# Self-Test: Binder Substitutions Against a RES Domain-Containing Protein

The target is a RES domain-containing protein from Pseudoclavibacter.

Target sequence: MAEWLFCGQFNPWTQDAITDELSWIDEREALRRYNATGERLAAVPPVDQKTGIVPYFVVITPGEHPSFTVVRQTSPAFGVGARISDSWWKNLGDGRLFQDIATAYEYGPYDPTLPAQAYKPVSKVQSHNNEDGTGWMTIVEFNPRSRMRADRDSIPVDELYAPVPAWGEWDALV

Starting binder, the first parent: GLDPRAQALLQKYKRLEGYEDAVISGPPKVRDAIDPDGREIIVYTVELLLVDGRTVNIVIEVPRPRQ

Predicted structure:
Amino acid sequence: MAEWLFCGQFNPWTQDAITDELSWIDEREALRRYNATGERLAAVPPVDQKTGIVPYFVVITPGEHPSFTVVRQTSPAFGVGARISDSWWKNLGDGRLFQDIATAYEYGPYDPTLPAQAYKPVSKVQSHNNEDGTGWMTIVEFNPRSRMRADRDSIPVDELYAPVPAWGEWDALV
Amino acid sequence: GLDPRAQALLQKYKRLEGYEDAVISGPPKVRDAIDPDGREIIVYTVELLLVDGRTVNIVIEVPRPRQ
């Protein structure tokens, strides 16, 4: 509980919330949003003092059957965060989540003379999973853009399930 | 054969899945296309034959090389 900050949307380049209705909120407002469809909500752990960034944060899609995106970050320089993976946990409506999408990102060298927003991935690998073990993998290289899709039919899905976490226990999805 | 970038993507895929011993089961199908952003691309359709006899259907899109 005390280890989470809440906002509407977290900006990994500034390590701060977006402004206005997407800014930092207290736990009472976060709980209100969590129980309301269509609201914007993120749960953010304390900054790691060694790197100056949060190591991960959780984007919550609120409602009766909430869904969660876990975003993991690396730090190319103190106070600068870069997304290295994300995991999408869709709600099955039966008390379980299923990881239907997972993405990993790769980066080139960090250039500190450029704005943090200029530090972008050079490639990504994304997996799309169905509960029946089917799905596909996409590999994208960005400069120049090339893309591959490969169908899959033997995904080991048993490890892609998790219980819907109780309020404040979102680190179980990390 | 495959454009060097298409070959690199295929090798990366094989490494990620552990299919290093898999082979292309026949000549890739090749076509010219335009992507949704209006860029000219080459599309390869490849069937990868795994050591256990399964096949994987793969589609690779690369930019058309400039002259």

Every structure here is modelled and every binding outcome computed, so read each as a prediction, not a measurement.

## R5I/V59L/V62L

Arg5, on the binder's helix 1, makes only slight contact with the target's Pro144. On strand 3, Val59 forms a backbone-to-backbone hydrogen bond with the target's Arg149, and Val62 rests against its Ser146. What happens when Arg5 becomes isoleucine and both valines become leucine?

Prediction: The variant is expected to be a weaker binder, so the parent stays. Leu59 keeps the backbone bond to Arg149, while Ile5 and Leu62 each make only slight contact with Ser146. Binder Tyr13 also stops packing on Ile139. These small shifts do not clearly explain the result.

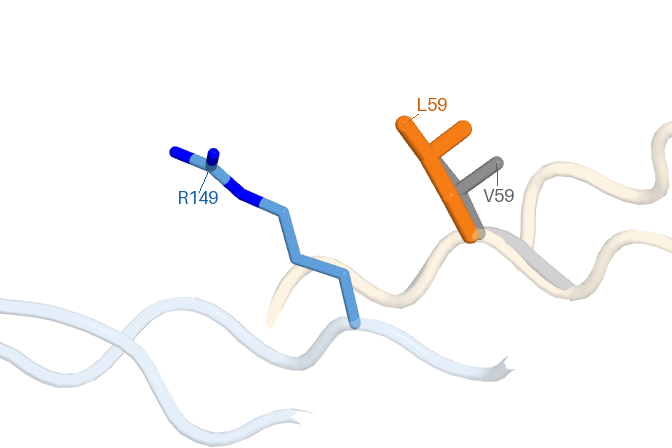
Close-up of V59L, with the old side chain gray, the new one orange and the target's Arg149 blue. Each close-up shows one of several predicted models, with close polar atoms joined by dashes; only those that persist from model to model count as bonds in the text.

## L9I/I60M/E61Q

Leu9, on helix 1, packs against the target's Ile139, Glu141, Ser146, Arg147 and Met148. On strand 3, Ile60 packs on Met148, and Glu61 pairs with Arg147 through its backbone. How does the parent fare with isoleucine at 9, methionine at 60 and glutamine at 61?

Prediction: The trio is predicted to be severely damaging, and the parent is kept. Met60 still reaches Met148 and Gln61 still pairs with Arg147, but Ile9 no longer packs on Glu141 or Ser146. Isoleucine is as greasy as leucine but differently shaped, so a poorer fit at position 9 may contribute.

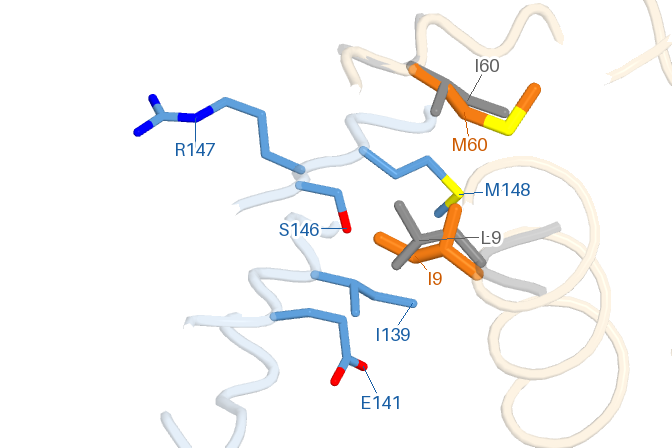
Close-up of L9I and I60M, with the target's Ile139, Glu141, Ser146, Arg147 and Met148.

## Y13L/V56R/E61Q

Tyr13, on helix 1, packs on the target's Met137, Ile139, Met148 and Ala150. Val56, on strand 3, lightly touches Ala150 and Asp151, and Glu61 pairs with Arg147 by backbone. Can leucine at 13, arginine at 56 and glutamine at 61 improve on this?

Prediction: The variant ranks lower, and the parent is unchanged. Arg56 gains a salt bridge with the target's Asp153, and Gln61 keeps its backbone bond. Leu13, however, loses Ile139, and the binder's Ile58 loses Ala150. Leucine lacks tyrosine's aromatic ring, which probably costs packing that the new charge pair does not repay.

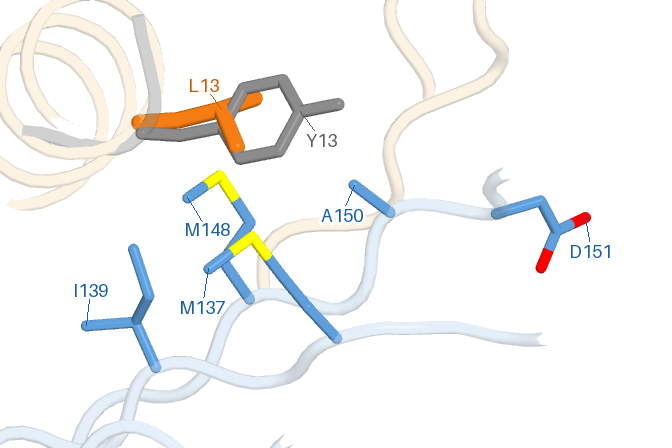
Close-up of Y13L, with the target's Met137, Ile139, Met148, Ala150 and Asp151.

## K12R/N57R/I58F

Lys12, on helix 1, forms salt bridges with the target's Glu106 and Glu141, hydrogen bonds to Ser123 and packs on Ile139. On strand 3, Asn57 pairs with Asp151 through its backbone, and Ile58 packs on Met148 and Ala150. What follows from arginine at 12 and 57 and phenylalanine at 58?

Prediction: Predicted affinity is far lower, so none of the three is carried forward. Arg12 reproduces every contact of Lys12, and Phe58 still covers Met148 and Ala150. Arg57 loses the backbone bond to Asp151, and this disturbed strand pairing is a plausible, though unisolated, cause.

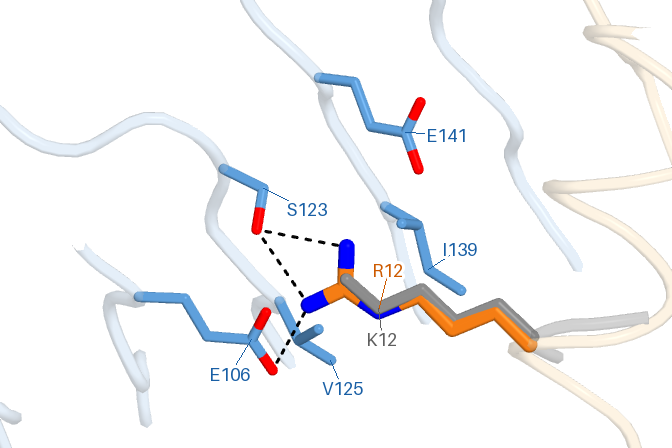
Close-up of K12R, with the target's Glu106, Ser123, Val125, Ile139 and Glu141.

## N57H/I58V/V59R

Three neighbours on strand 3 change together. Asn57 and Val59 hold the target's Asp151 and Arg149 by backbone hydrogen bonds, while Ile58 packs on Met148 and Ala150. Is the strand improved or harmed by histidine, valine and arginine at these positions?

Prediction: Predicted binding is essentially unchanged, and with no gain the parent remains. His57 and Arg59 both keep their backbone bonds, and the smaller Val58 holds Met148 but loses Ala150. Preserved backbone pairing may be why the set is tolerated, since those bonds do not depend on side-chain identity.

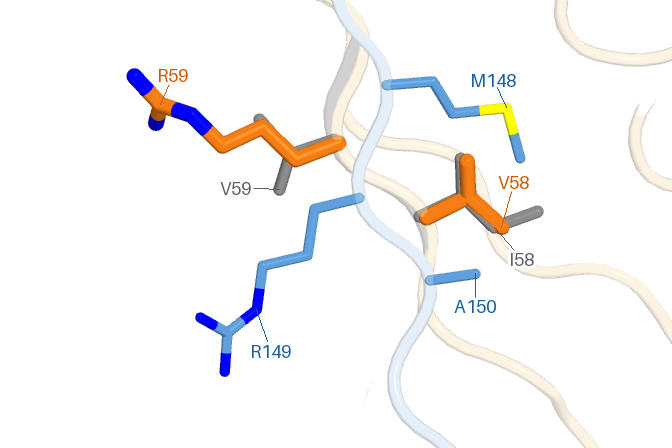
Close-up of I58V and V59R, with the target's Met148, Arg149 and Ala150.

## L9V/L10F/I58L

Leu9 again has its broad packing on Ile139, Glu141, Ser146, Arg147 and Met148. Its helix neighbour Leu10 brushes Met148, and Ile58, on strand 3, covers Met148 and Ala150. Where does the variant land with valine at 9, phenylalanine at 10 and leucine at 58?

Prediction: It is expected to be a weaker binder, and the parent stands. Val9 loses Ser146 and Arg147, Phe10 has no steady target contact, and Leu58 keeps only Ala150. Lys12 also loses its packing on Ile139, and Asn57 its backbone bond to Asp151. Valine is smaller than leucine, so lost coverage at position 9 is one likely contributor.

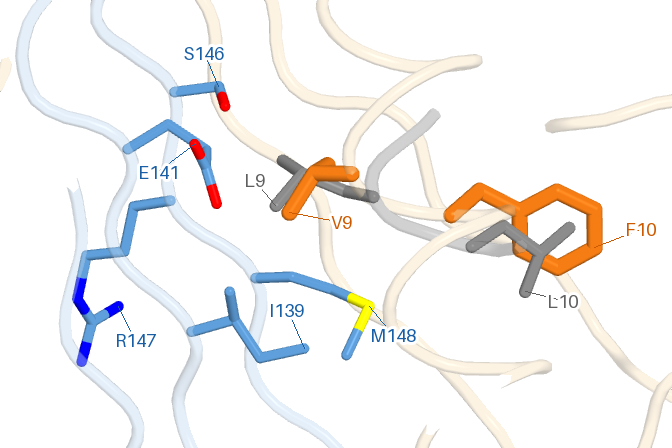
Close-up of L9V and L10F, with the target's Ile139, Glu141, Ser146, Arg147 and Met148.

## Y13H/E17L/E61D

Tyr13 packs on Met137, Ile139, Met148 and Ala150. One helical turn on, Glu17 forms a salt bridge with the target's Arg152, while Glu61, on strand 3, pairs with Arg147 by backbone. What do histidine, leucine and aspartate do in their places?

Prediction: The combination is predicted to be highly damaging, leaving the parent as it was. The model does not settle on a reliable binding arrangement, so no new contacts can be read. Leucine carries no charge to pair with Arg152, which may be part of the problem, but the three effects cannot be separated.

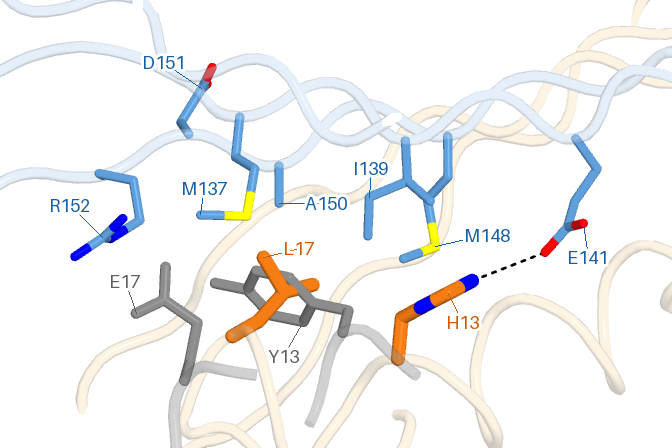
Close-up of Y13H and E17L, with the target's Met137, Ile139, Glu141, Met148, Ala150, Asp151 and Arg152.

## R5W/N57Q/V59A

Arg5 makes its slight contact with Pro144 from helix 1. Asn57 and Val59 supply strand 3's backbone bonds to Asp151 and Arg149. Does the design gain from tryptophan at 5, glutamine at 57 and alanine at 59?

Prediction: The variant ranks lower, and the parent is retained. Trp5 does pack on Pro144, and both backbone bonds survive, but the binder's Pro63 loses its packing on Arg145. The contacts offer no clear explanation for the drop.

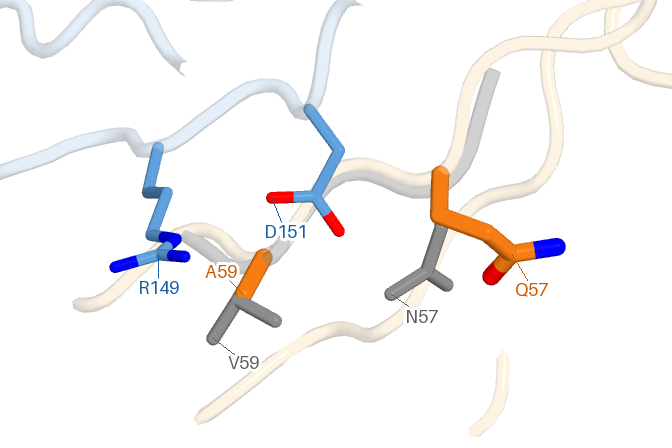
Close-up of N57Q and V59A, with the target's Arg149 and Asp151.

## Y13L/L16F/I58R

These three residues all cover greasy parts of the target: Tyr13 packs on Met137, Ile139, Met148 and Ala150, Leu16 on Val125 and Ile139, and Ile58 on Met148 and Ala150. How well are leucine, phenylalanine and arginine accepted here?

Prediction: Predicted binding is greatly reduced, so the parent holds. The modelled complex has no dependable arrangement, and the new contacts are unknown. Arg58 would put a positive charge where the parent packs on Met148 and Ala150, a likely but unisolated penalty.

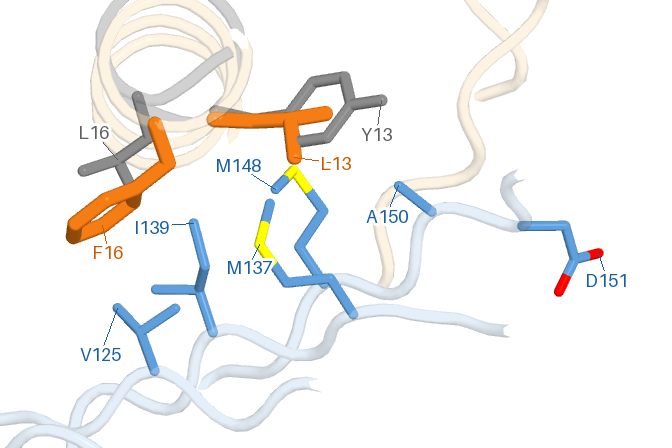
Close-up of Y13L and L16F, with the target's Val125, Met137, Ile139, Met148, Ala150 and Asp151.

## K12R/A22S/E47I

Lys12 has its salt bridges to Glu106 and Glu141, its hydrogen bond to Ser123 and its packing on Ile139. Ala22, in a loop, and Glu47, on strand 2, have no steady target contact. What is the effect of arginine, serine and isoleucine here?

Prediction: The set is predicted to be advantageous, and all three substitutions are carried into a new parent. Arg12 keeps all of Lys12's contacts, and Ser22 and Ile47 still have no steady contact with the target. Tyr13 even loses Ile139, so the listed contacts do not explain the gain, nor show which substitution matters.

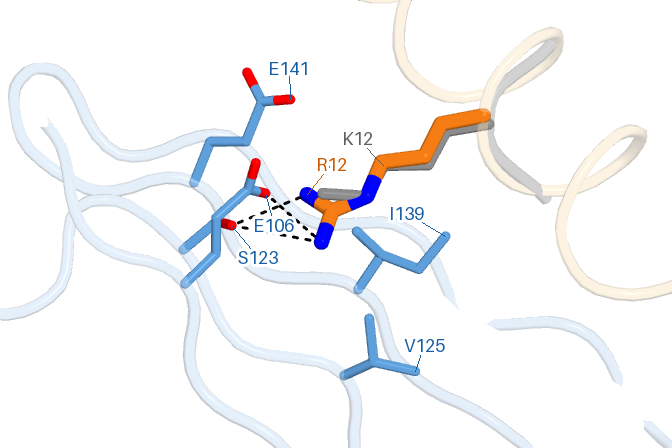
Close-up of K12R, with the target's Glu106, Ser123, Val125, Ile139 and Glu141.

## R5I/Y13M/E61Y

In the new parent, Arg5 lightly touches Pro144 and Ser146, Tyr13 packs on Met137, Met148 and Ala150, and Glu61 keeps its backbone bond to Arg147. What should we expect from isoleucine, methionine and tyrosine?

Prediction: The variant is expected to be a much weaker binder, and the parent does not change. Ile5 touches the same residues, and Tyr61 adds packing on Arg147 to its backbone bond. Met13 loses Ala150, while Leu9 loses Glu141. Methionine is greasy but not aromatic, so it may be a poor substitute for tyrosine.

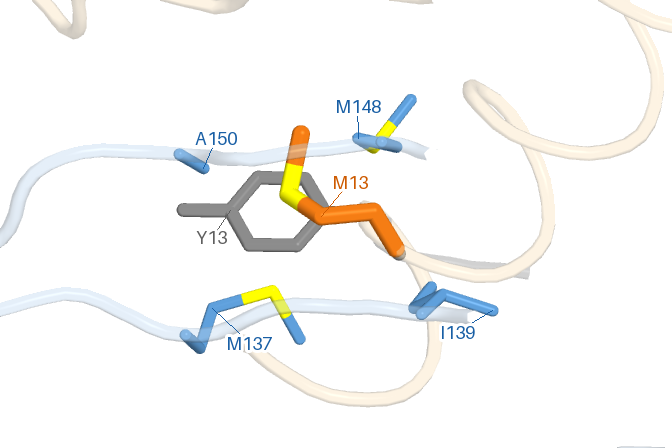
Close-up of Y13M, with the target's Met137, Ile139, Met148 and Ala150.

## Q11D/Y19L/T45R

Gln11 on helix 1, Tyr19 in the following loop and Thr45 on strand 2 all lack steady target contact. Do aspartate, leucine and arginine make any difference?

Prediction: The variant ranks higher and becomes the new parent, with all three substitutions kept. Leu19 now packs on the target's Arg152, Glu17 gains Met137, and Val56 gains Ala150 and Arg152. In exchange, Leu9 loses Arg147 and Leu16 loses Ile139. The extra packing around Arg152 may help, but Asp11 and Arg45 make no steady contact, and their shares are unknown.

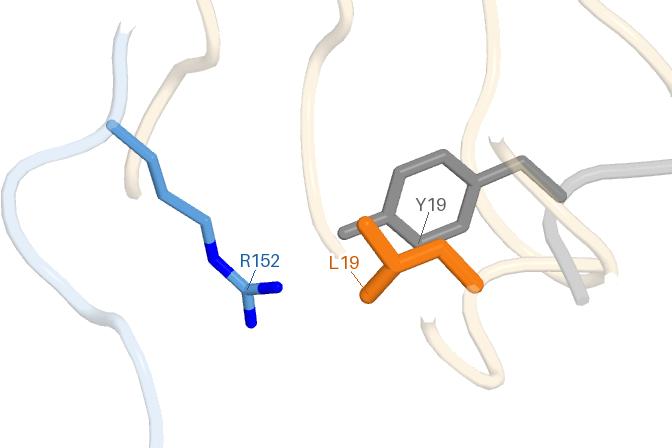
Close-up of Y19L, with the target's Arg152.

## R12S/L50G/V56F

Arg12 now has a salt bridge with Glu106, a hydrogen bond to Ser123 and packing on Ile139. On strand 2, Leu50 lightly touches Arg152 and Ser154, and on strand 3, Val56 packs on Ala150 and Arg152. What becomes of binding with serine, glycine and phenylalanine?

Prediction: The trio is predicted to be severely damaging, and the parent stays. Ser12 merely grazes Ile139, and neither Gly50 nor Phe56 has steady target contact. Leu9 regains Arg147 and Leu16 regains Ile139, but Arg5 loses Pro144 and Leu19 loses Arg152. Serine is short and uncharged, so the missing salt bridge to Glu106 is a likely contributor.

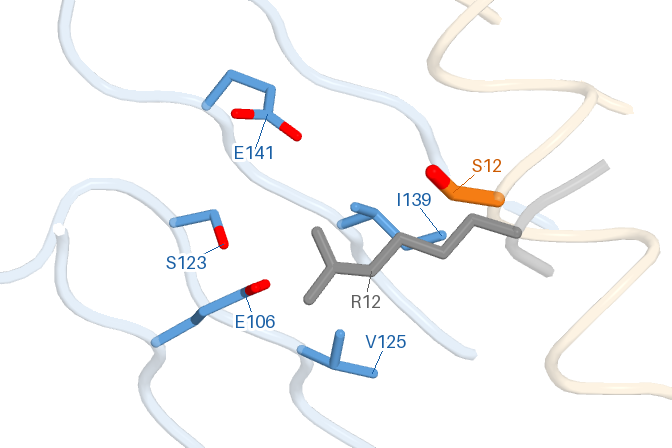
Close-up of R12S, with the target's Glu106, Ser123, Val125, Ile139 and Glu141.

## R12F/I60T/E61P

Arg12 holds Glu106, Ser123 and Ile139 from helix 1. On strand 3, Ile60 packs on Met148, and Glu61 pairs with Arg147 through its backbone. Can phenylalanine, threonine and proline take over?

Prediction: Predicted affinity is far lower, and the parent is kept. No trustworthy arrangement emerges from the model, so the new contacts remain unknown. Phenylalanine cannot form a salt bridge with Glu106, which may contribute alongside the two strand changes.

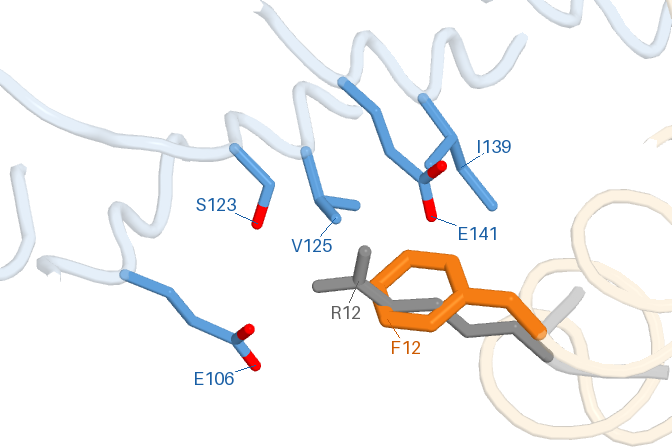
Close-up of R12F, the variant laid onto the earlier design's pose, with the target's Glu106, Ser123, Val125, Ile139 and Glu141.

## L10F/I58F/E61D

Leu10 skims Met148 from helix 1. On strand 3, Ile58 packs on Met148 and Ala150, and Glu61 has its backbone bond to Arg147. How does the parent respond to two phenylalanines and an aspartate?

Prediction: Predicted binding is greatly reduced, and the parent survives intact. Yet Phe10 and Phe58 keep the old contacts, Asp61 adds a salt bridge to Arg147, and Arg54 gains a hydrogen bond to Ser154. Glu17 loses Met137, Leu19 loses Arg152 and Val56 loses Ala150. Whether those losses cause so large a drop is unclear.

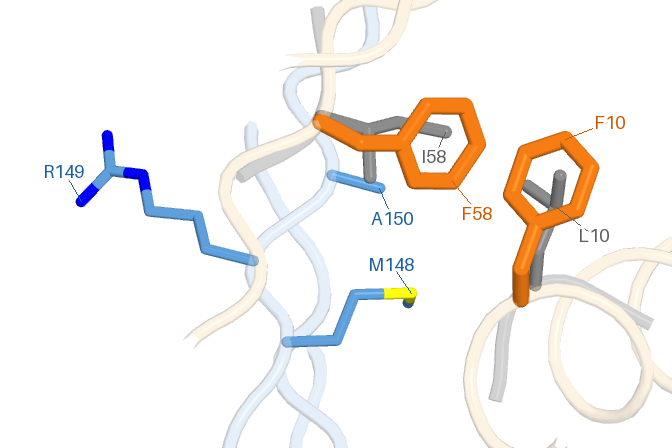
Close-up of I58F and L10F, with the target's Met148, Arg149 and Ala150.

## The Best Design

The overall best is the parent formed at Q11D/Y19L/T45R, which also carries K12R/A22S/E47I. It is predicted to be a far stronger binder than the starting design.

Final binder: GLDPRAQALLDRYKRLEGLEDSVISGPPKVRDAIDPDGREIIVYRVILLLVDGRTVNIVIEVPRPRQ

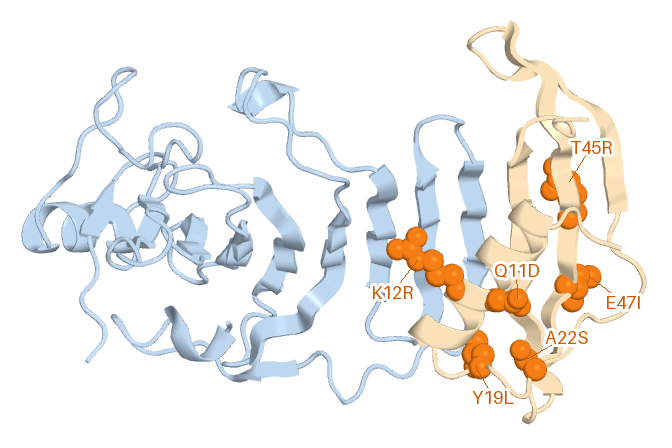
The whole final complex, target pale blue and binder pale orange, with side chains that differ from the start shown as orange spheres.

## What This Target Wants From a Binder

The predictions favor a helix that offers both grease and charge. Position 9 seems to want leucine: isoleucine and valine both appeared in weaker variants. Position 13 favors tyrosine, since leucine, histidine and methionine all came with losses. Position 12 favors a long positive side chain facing Glu106; serine and phenylalanine accompanied large drops. Leucine at 16 and glutamate at 17, which faces Arg152, look worth keeping, though each was changed only once, and in company.

On strand 3, the predictions favor preserving the backbone bonds to Arg147, Arg149 and Asp151. Positions 57 and 59 accepted histidine and arginine in one neutral set, so their side chains may have some freedom. Position 58 favors a greasy residue, with isoleucine the safest choice and valine tolerated in that same set. Glutamate at 61 is best left alone: every set that replaced it lost, even when the backbone bond survived.

Avoid giving up charge at 12 or the aromatic ring at 13, and do not assume that an added contact means better binding. Substitutions away from the interface accompanied both gains, but because they came in groups, their individual value remains open.